Editing a minibinder against a Lactobacillaceae nitroreductase domain protein

The starting design was a 67-residue minibinder that laid its first and third helices and its tail against a nitroreductase domain-containing protein from Lactobacillaceae.

Target: MDAKEAIINRKAIRQFTDQSIDHQTIVDLLKTAQKAPSWVNAQAGHIYVASGATLEKIRAVHKEAVVNQEKGASDLPVMARTKWPQYSQDNMAEWTQGIAELLGDSWGETFQQAEEALYGAQAVVYLTLPKGYSNWALYDLGAFGEALMVAATAAGLGSMPAYQYIKFPQELRQHLPIPDSEDIIIGIGLGYVNDEAPINQIKAARMPLDEIVTYKD

Starting binder: MLSDLTSKQLVKLFNKAMEYADDIDDFDDDTWKAIQEFLKSDDDFKGVKLTKKEVYRFFNAFNFDWD

Computed backbone of the complex, before any changes:
């Protein structure tokens, strides 16, 4: 798969198969993603991978915390939707409406089951930064994360970037050696795609290019 | 039960919850009380009974992914 095809075909996968990912496959994806640029090549991010028994423990405590209505405590603050620019709020509303139209009356239960199982991910890659990081380090982690997801697509895997992977950082630190000196920024689920799952047919619209791009020759 | 709701009811419930709890981490007893008053007063939800747990799990599932 060429680079353009991998970028175009990358989408969030919300239901993976139960097929495990070979360890070397994950290592090769991470080596590819390391080619992402960073500020003066600072490479400030750290990476933690949960799979197998460790991931199953994380999945179980996540579901328990959600069922018990435990408060999320992500290391990055969540911005209230109403604080976003109006056009972003409109995009988020269209997103929700499109999901509801695609999945019909079962969409709430379908998403609930998927999220509570961490989408059935067979590995989760956690990206962290040392506390006190520059905002440019967040940009750098975004570049790394996208490179990882595109590489996964090119290798025949799917990916899922989600807040739900990092919602309960205290629980994560009980199962992964992530020190309190680091903020957990994002989690990216990896796995083989369940092509038959309706939840994987969600399509994210993009704004018309002329609404976000200004050319000045 | 949440499974008894139509897609349109679910969208309306989600949008209303977002007025009171901009963030799932702020889904507290005051947010739940506001949602209960909405459910009692809205004709589209006449006869509908939902628990706090059902609404929380629904709201939690939708708010926070990337695509």
């Amino acid at each position: 798969m060429d680079a353009k095809e991998a970028i175009i075909n990358r989408k969030a996968i919300r239901q993976f198969t139960d097929q495990s990912i070979d360890h070397q496959t994950i290592v090769d994806l991470l080596k590819t993603a390391q080619k992402a640029p960073s500020w003066v090549n600072a490479q400030a991010g750290h990476i933690y991978v949960a799979s197998g028994a460790t991931l199953e423990k994380i999945r179980a405590v996540h579901k328990e915390a959600v069922v018990n209505q435990e408060k999320g405590a992500s290391d990055l603050p969540v911005m209230a939707r109403t604080k976003w620019p109006q056009y972003s709020q409109d995009n988020m509303a269209e997103w929700t409406q499109g999901i509801a139209e695609l999945l019909g009356d079962s969409w709430g239960e379908t998403f609930q089951q998927a999220e509570e199982a961490l989408y059935g991910a067979q590995a989760v890659v956690y990206l962290t930064l040392p506390k006190g990081y520059s905002n440019w380090a967040l940009y750098d982690l975004g570049a790394f994360g996208e490179a990882l997801m595109v590489a996964a697509t090119a290798a025949g895997l799917g990916s899922m970037p989600a807040y739900q992977y990092i919602k309960f950082p205290q629980e994560l630190r009980q199962h992964l050696p992530i020190p309190d000196s680091e903020d957990i920024i994002i989690g990216i689920g990896l796995g083989y795609v369940n092509d038959e799952a309706p939840i994987n047919q969600i399509k994210a619209a993009r704004m018309p290019l002329d609404e976000i791009v200004t050319y000045k020759d | 039960m949440l499974s008894d709701l139509t897609s349109k009811q679910l969208v309306k419930l989600f949008n209303k919850a977002m007025e009171y709890a901009d963030d799932i981490d702020d889904f507290d007893d005051d947010t739940w009380k506001a949602i209960q008053e909405f459910l009692k007063s809205d004709d589209d939800f006449k006869g509908v009974k939902l628990t706090k747990k059902e609404v929380y799990r629904f709201f939690n599932a939708f708010n926070f992914d990337w695509d």

Binder L10, V11, F58 and F62 gathered around target W107, while helix 3 also made polar contacts with target E115, E116 and K167. The tail ran along target M160 to Y163 and ended beside target R14. Structures and effects alike were computed, by comparing predicted interfaces, rather than measured. Each step edited the parent, meaning the best design so far.

The first step was D25I/F62I. Binder loop residue D25 hydrogen-bonded to target G72 and Y163, and F62 in helix 3 lay against target I99, W107 and F111. The pair was predicted to be neutral and was not kept. I25 settled against target V78 and Y163, while I62 retained both aromatic partners, perhaps enough to stand in for the ring.

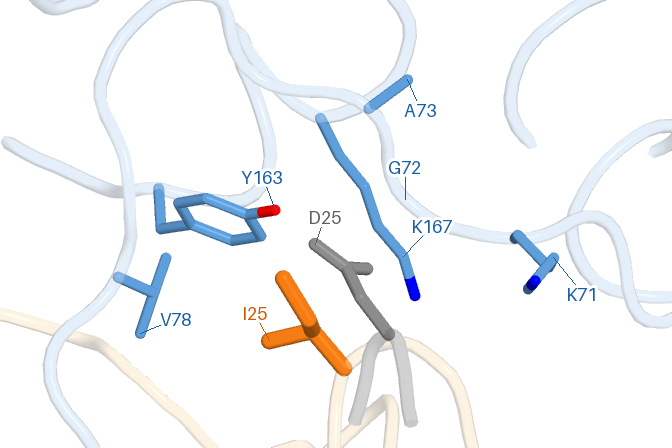
D25I, with the old side chain gray, the new one orange, and target residues including G72, V78 and Y163 blue. Throughout, dashed lines are the polar contacts of just the one model drawn; some don't hold up in repeat predictions, and the text doesn't count them.

Next came S7Q/F64I. S7 in helix 1 hydrogen-bonded to target A100, D105 and W107, and F64 in the tail rested on target V78 and Y163. Predicted affinity fell. The variant could not be placed reliably, so it is only a guess that glutamine was too long for the serine's niche.

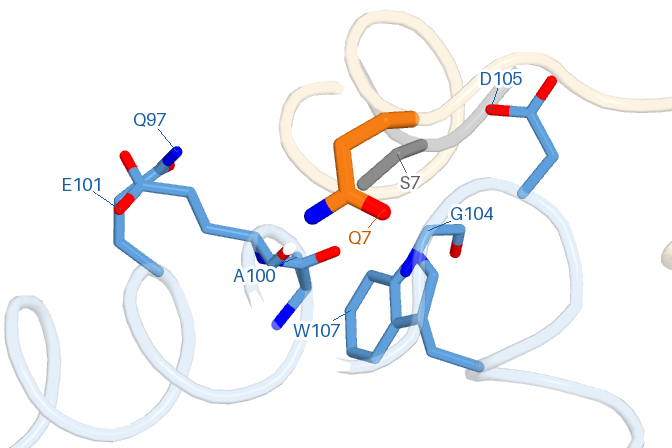
S7Q, laid onto the parent's pose, near target A100, D105 and W107.

In V11W/R57L, binder V11 had touched target W107, and R57 in helix 3 had formed a salt bridge with target E116. The result was a predicted loss, with no trustworthy pose. Leucine cannot make that bridge, and tryptophan may have crowded its neighbours.

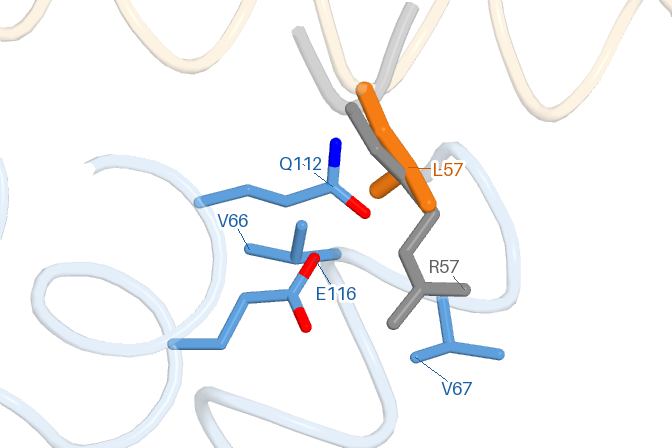
R57L, overlaid on the parent's pose, near target Q112 and E116.

L10Q/D65Q changed a helix 1 leucine lying on target W107 and a tail aspartate paired with target R14. It came out ahead in the prediction and became the parent. Q10 stayed on W107 and added hydrogen bonds to the target backbone at D105 and G108. Q65 hydrogen-bonded to R14 and reached target W95 and F111. A neutral amide may suit that aromatic neighbourhood better than a charge, though either edit could explain the gain.

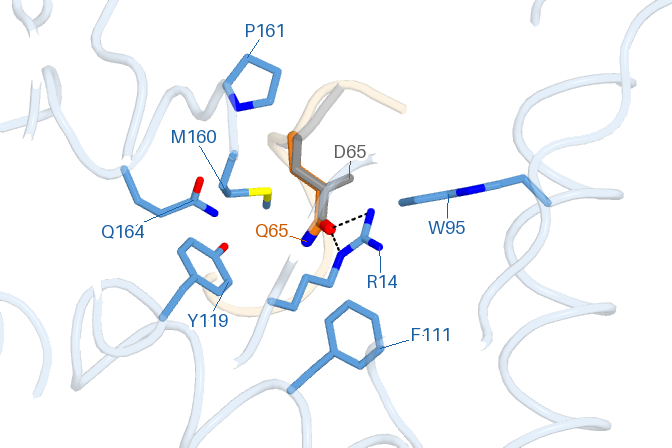
D65Q among target R14, W95, F111 and M160.

L5Q/F58Y involved binder L5, which only grazed target D105, and F58 in helix 3, seated on target W107 and G108. Predicted affinity was lower. Y58 kept only G108, and binder S7 lost its hydrogen bonds to W107, suggesting that the added hydroxyl unsettled this cluster.

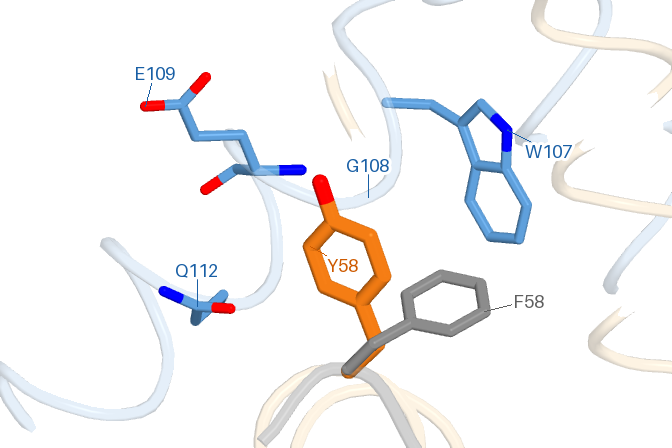
F58Y beside target W107 and G108.

S7D/Q65K altered the serine bonded to target A100 and W107 and the glutamine bonded to target R14. The step was predicted to be deleterious. D7 lost the side-chain hydrogen bonds and sat near the like charge of target D105, while K65 left R14 for target Y163. Repulsion plausibly acted at both sites.

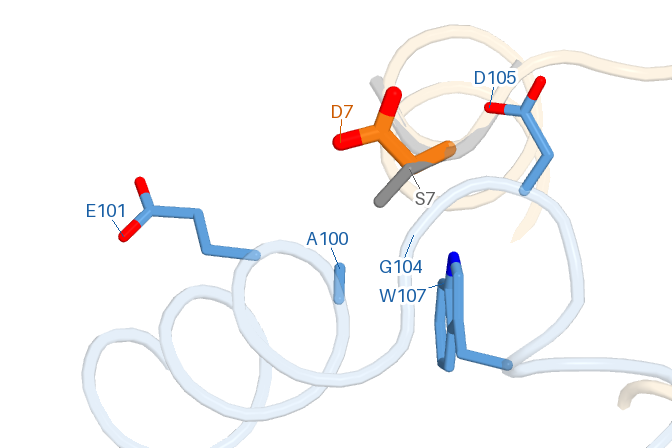
S7D near target A100, G104, D105 and W107.

With F14S/R57K, the old residues were a helix 1 ring against target R81 and the arginine bridging to target E116. The variant came out behind in the prediction. K57 preserved the bridge, whereas S14 hardly reached the target, so lost ring packing seems the likelier cause.

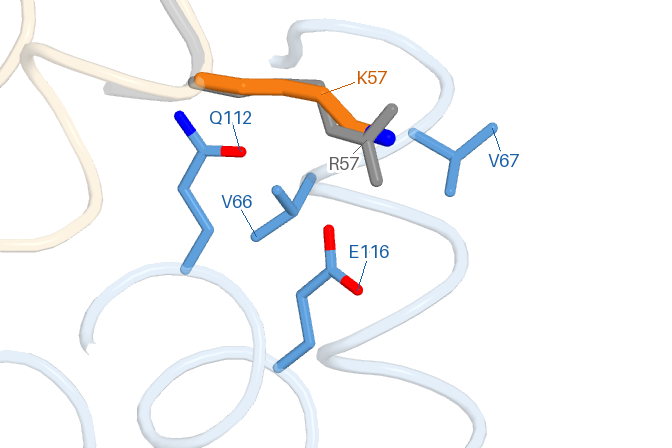
R57K beside target Q112 and E116.

Y56W/F62V changed two aromatics in helix 3. Y56 lay on target V66 and Q69 and hydrogen-bonded to the E70 backbone, and F62 touched target W95, T96, I99, W107 and F111. Predicted affinity was about level, and the parent stayed. W56 kept only Q69, and V62 only W107 and F111. The contacts do not explain why this cost so little.

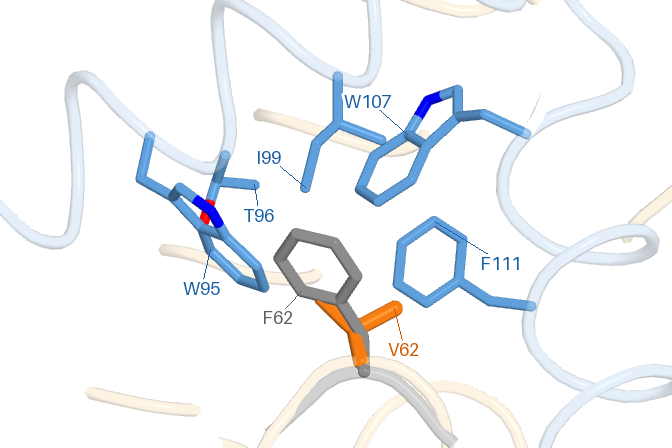
F62V among target W95, I99, W107 and F111.

L5F/R57D returned to the loop leucine at the fringe of target D105 and the arginine paired with target E116. The predicted loss was large, and no dependable pose emerged. An aspartate facing that glutamate would probably turn attraction into repulsion.

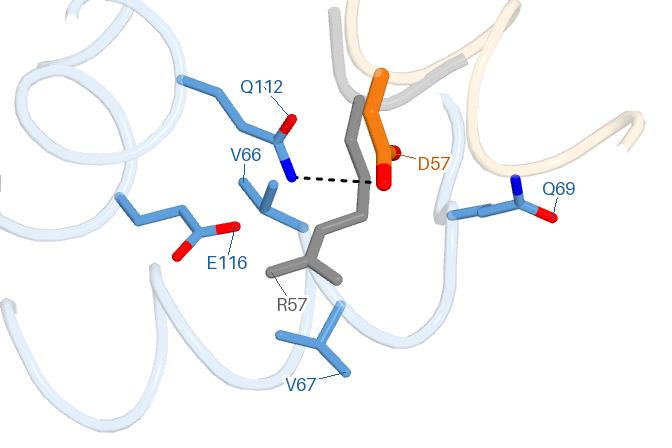
R57D with target V66, Q112 and E116.

Then came N60M/D67W. N60 in helix 3 hydrogen-bonded to target E115 and K167, and the terminal D67 paired with target R14 and hydrogen-bonded to W95. Predicted affinity dropped. M60 made only glancing contact, while W67 spread over target R14, W95, I99, F111 and I202. The added packing apparently could not replace the polar bonds.

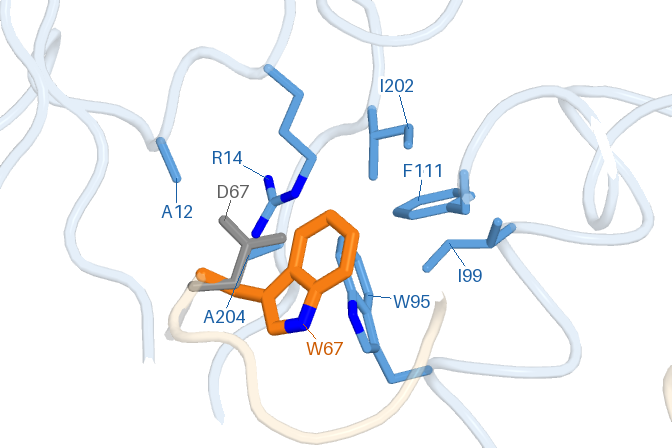
D67W among target R14, W95, I99, F111 and I202.

Q10N/D23E shortened the glutamine bonded to the backbone of target D105 and G108 and lengthened a loop aspartate resting on target V78. Predicted affinity fell sharply. Asparagine may have been too short to reach that backbone, but the pose was too uncertain to tell.

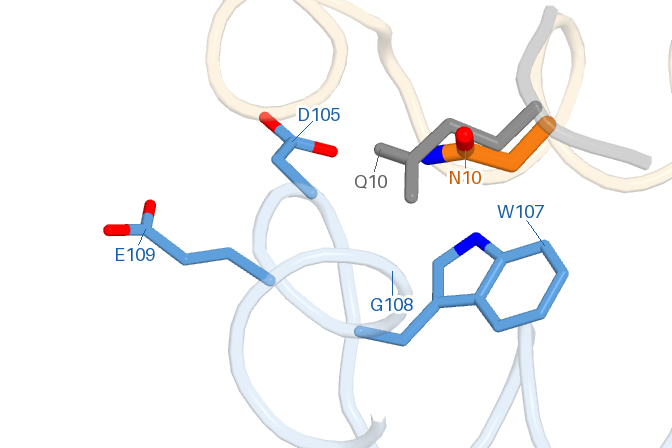
Q10N near target D105, W107 and G108.

A61R/D67G replaced a helix 3 alanine tucked against target F111 and Q112 and the aspartate held by target R14 and W95. It came out far behind in the prediction, without a settled pose. Arginine probably lacked room, and glycine offered no side chain for the salt bridge.

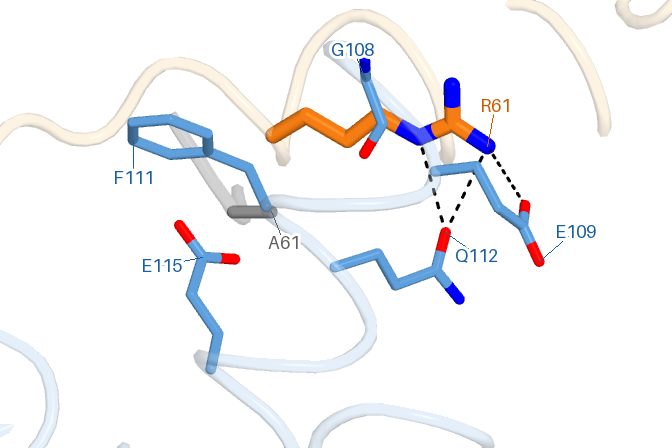
A61R beside target F111, Q112 and E115.

A61Y/W66V edited the same alanine along with the tail tryptophan that covered target P161, A162, Y163 and I186. This was predicted to be strongly deleterious. The binder's placement was unreliable, leaving crowding at position 61 plausible but inseparable from the tail edit.

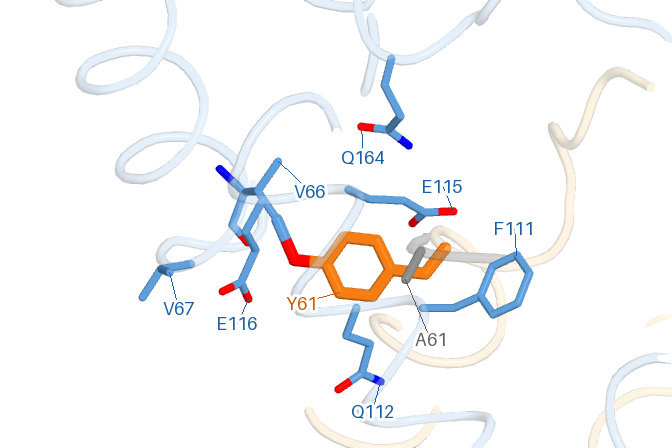
A61Y with target F111, Q112, E115 and Q164.

In Y56Q/Q65K, binder Y56 had bonded to the backbone of target E70, and Q65 to target R14. A large predicted loss followed, with no credible pose. Lysine beside R14 was again a suspect, and losing the ring at position 56 may have compounded it.

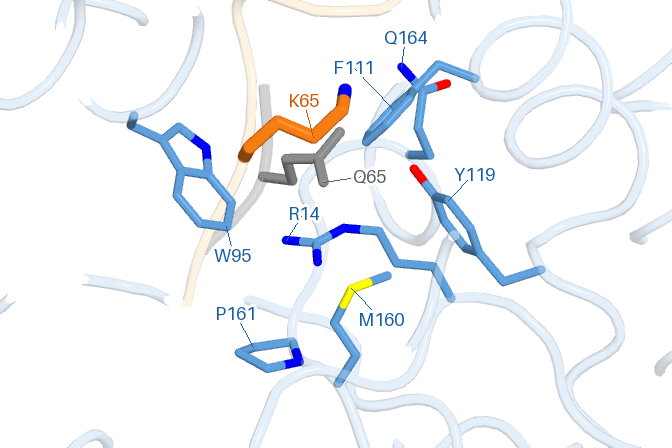
Q65K near target R14, W95 and F111.

M18V/F64N changed a helix 1 methionine on target R81 and the tail phenylalanine on target V78 and Y163. Predicted affinity rose greatly, and both edits entered the parent. V18 still met R81, and N64 stayed on Y163 while its backbone bonded to target Q164. The backbones of binder F62 and W66 gained bonds to target R81 and R14, respectively, as W66 gave up its bond to target P161. The tail may have settled more favourably, though neither edit was tested alone.

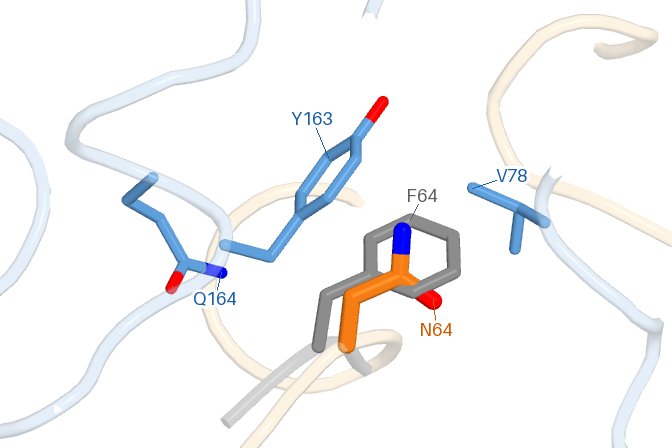
F64N beside target V78, Y163 and Q164.

D23T/E54R involved the loop aspartate on target V78 and a helix 3 glutamate that just brushed target Q112. Predicted affinity was lower than the parent's. T23 added contact with target A80 and R54 formed a salt bridge with target E109, so the new contacts leave the result unexplained.

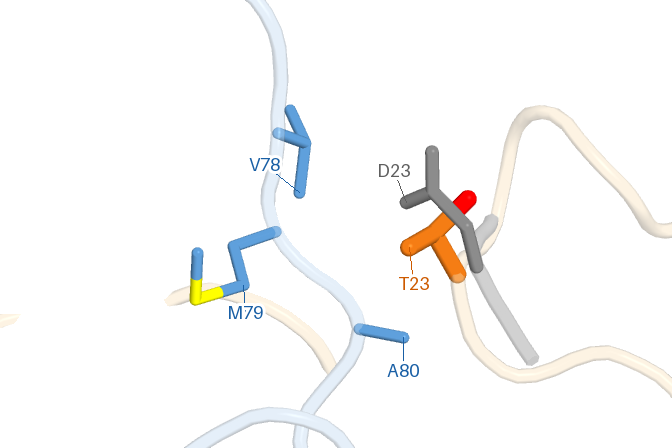
D23T near target V78, M79 and A80.

F58S/D67M replaced the ring on target W107 and G108 and the aspartate paired with target R14. The prediction showed a heavy loss. S58 scarcely met the target, and M67 stayed against target W95 and A204 without the salt bridge. Both the missing ring and the missing charge probably mattered.

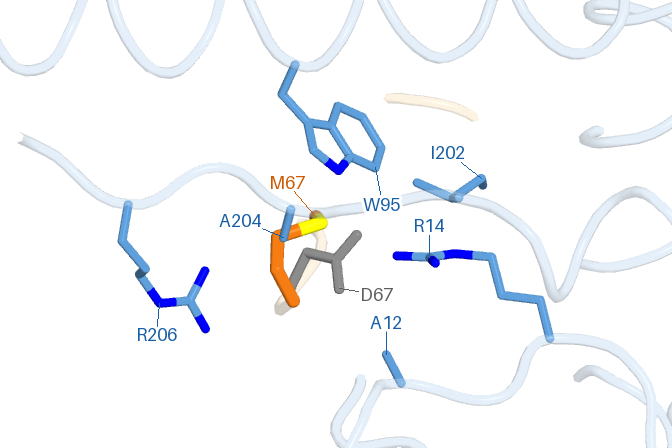
D67M among target R14, W95 and A204.

L2F/W66I enlarged an N-terminal leucine touching target G108 and trimmed the tryptophan lying across target P161, A162, Y163 and I186. The step brought a predicted gain and was kept. F2 extended to target E109, while I66 retained P161, A162 and its backbone bond to target R14. Binder N63 also gained a backbone bond to target Q164. Broader packing at position 2 or an easier fit for the tail could be responsible.

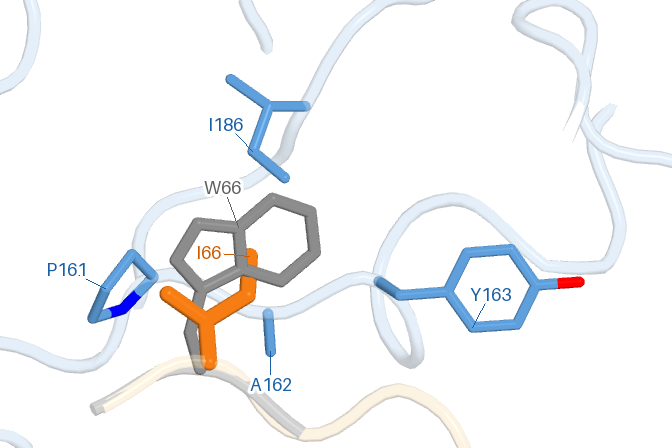
W66I with target P161, A162, Y163 and I186.

The best design overall carried L2F/L10Q/M18V/F64N/D65Q/W66I. It came out far ahead of the start in the prediction, with a confidently modelled interface.

Final binder: MFSDLTSKQQVKLFNKAVEYADDIDDFDDDTWKAIQEFLKSDDDFKGVKLTKKEVYRFFNAFNNQID

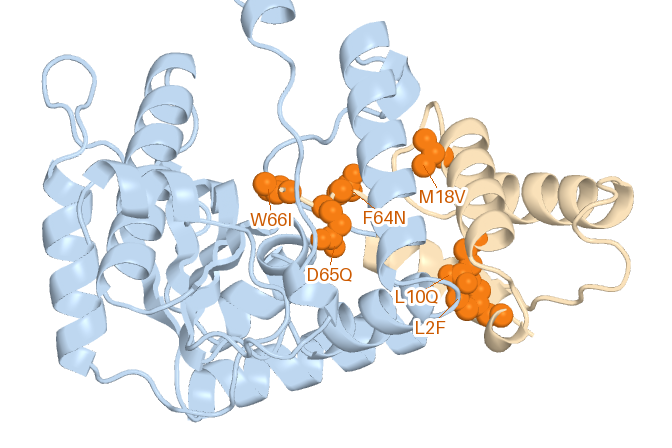
The final complex, with the target pale blue, the binder pale orange, and side chains that differ from the start as orange spheres.

Because edits came in pairs, what this target wants at any one position remains an inference. Around target W107, the predictions favoured a small hydrogen-bonding serine at binder position 7, a glutamine at 10 that reached the target backbone, and phenylalanine at 58. Along helix 3 they favoured an aromatic at 56, arginine at 57 facing target E116, a polar amide at 60, a small residue at 61 and a hydrophobic one at 62, where smaller side chains were tolerated. Binder F2 on target G108, and F14 and V18 on target R81, added packing.

In the tail, the predictions preferred asparagine at 64 and isoleucine at 66 to the original large rings, with glutamine at 65 and aspartate at 67 engaging target R14. They disfavoured acids facing target D105 or E116, lysine near target R14, bulk at binder position 61, and trading the polar bonds at 60 and 67 for hydrophobic contact.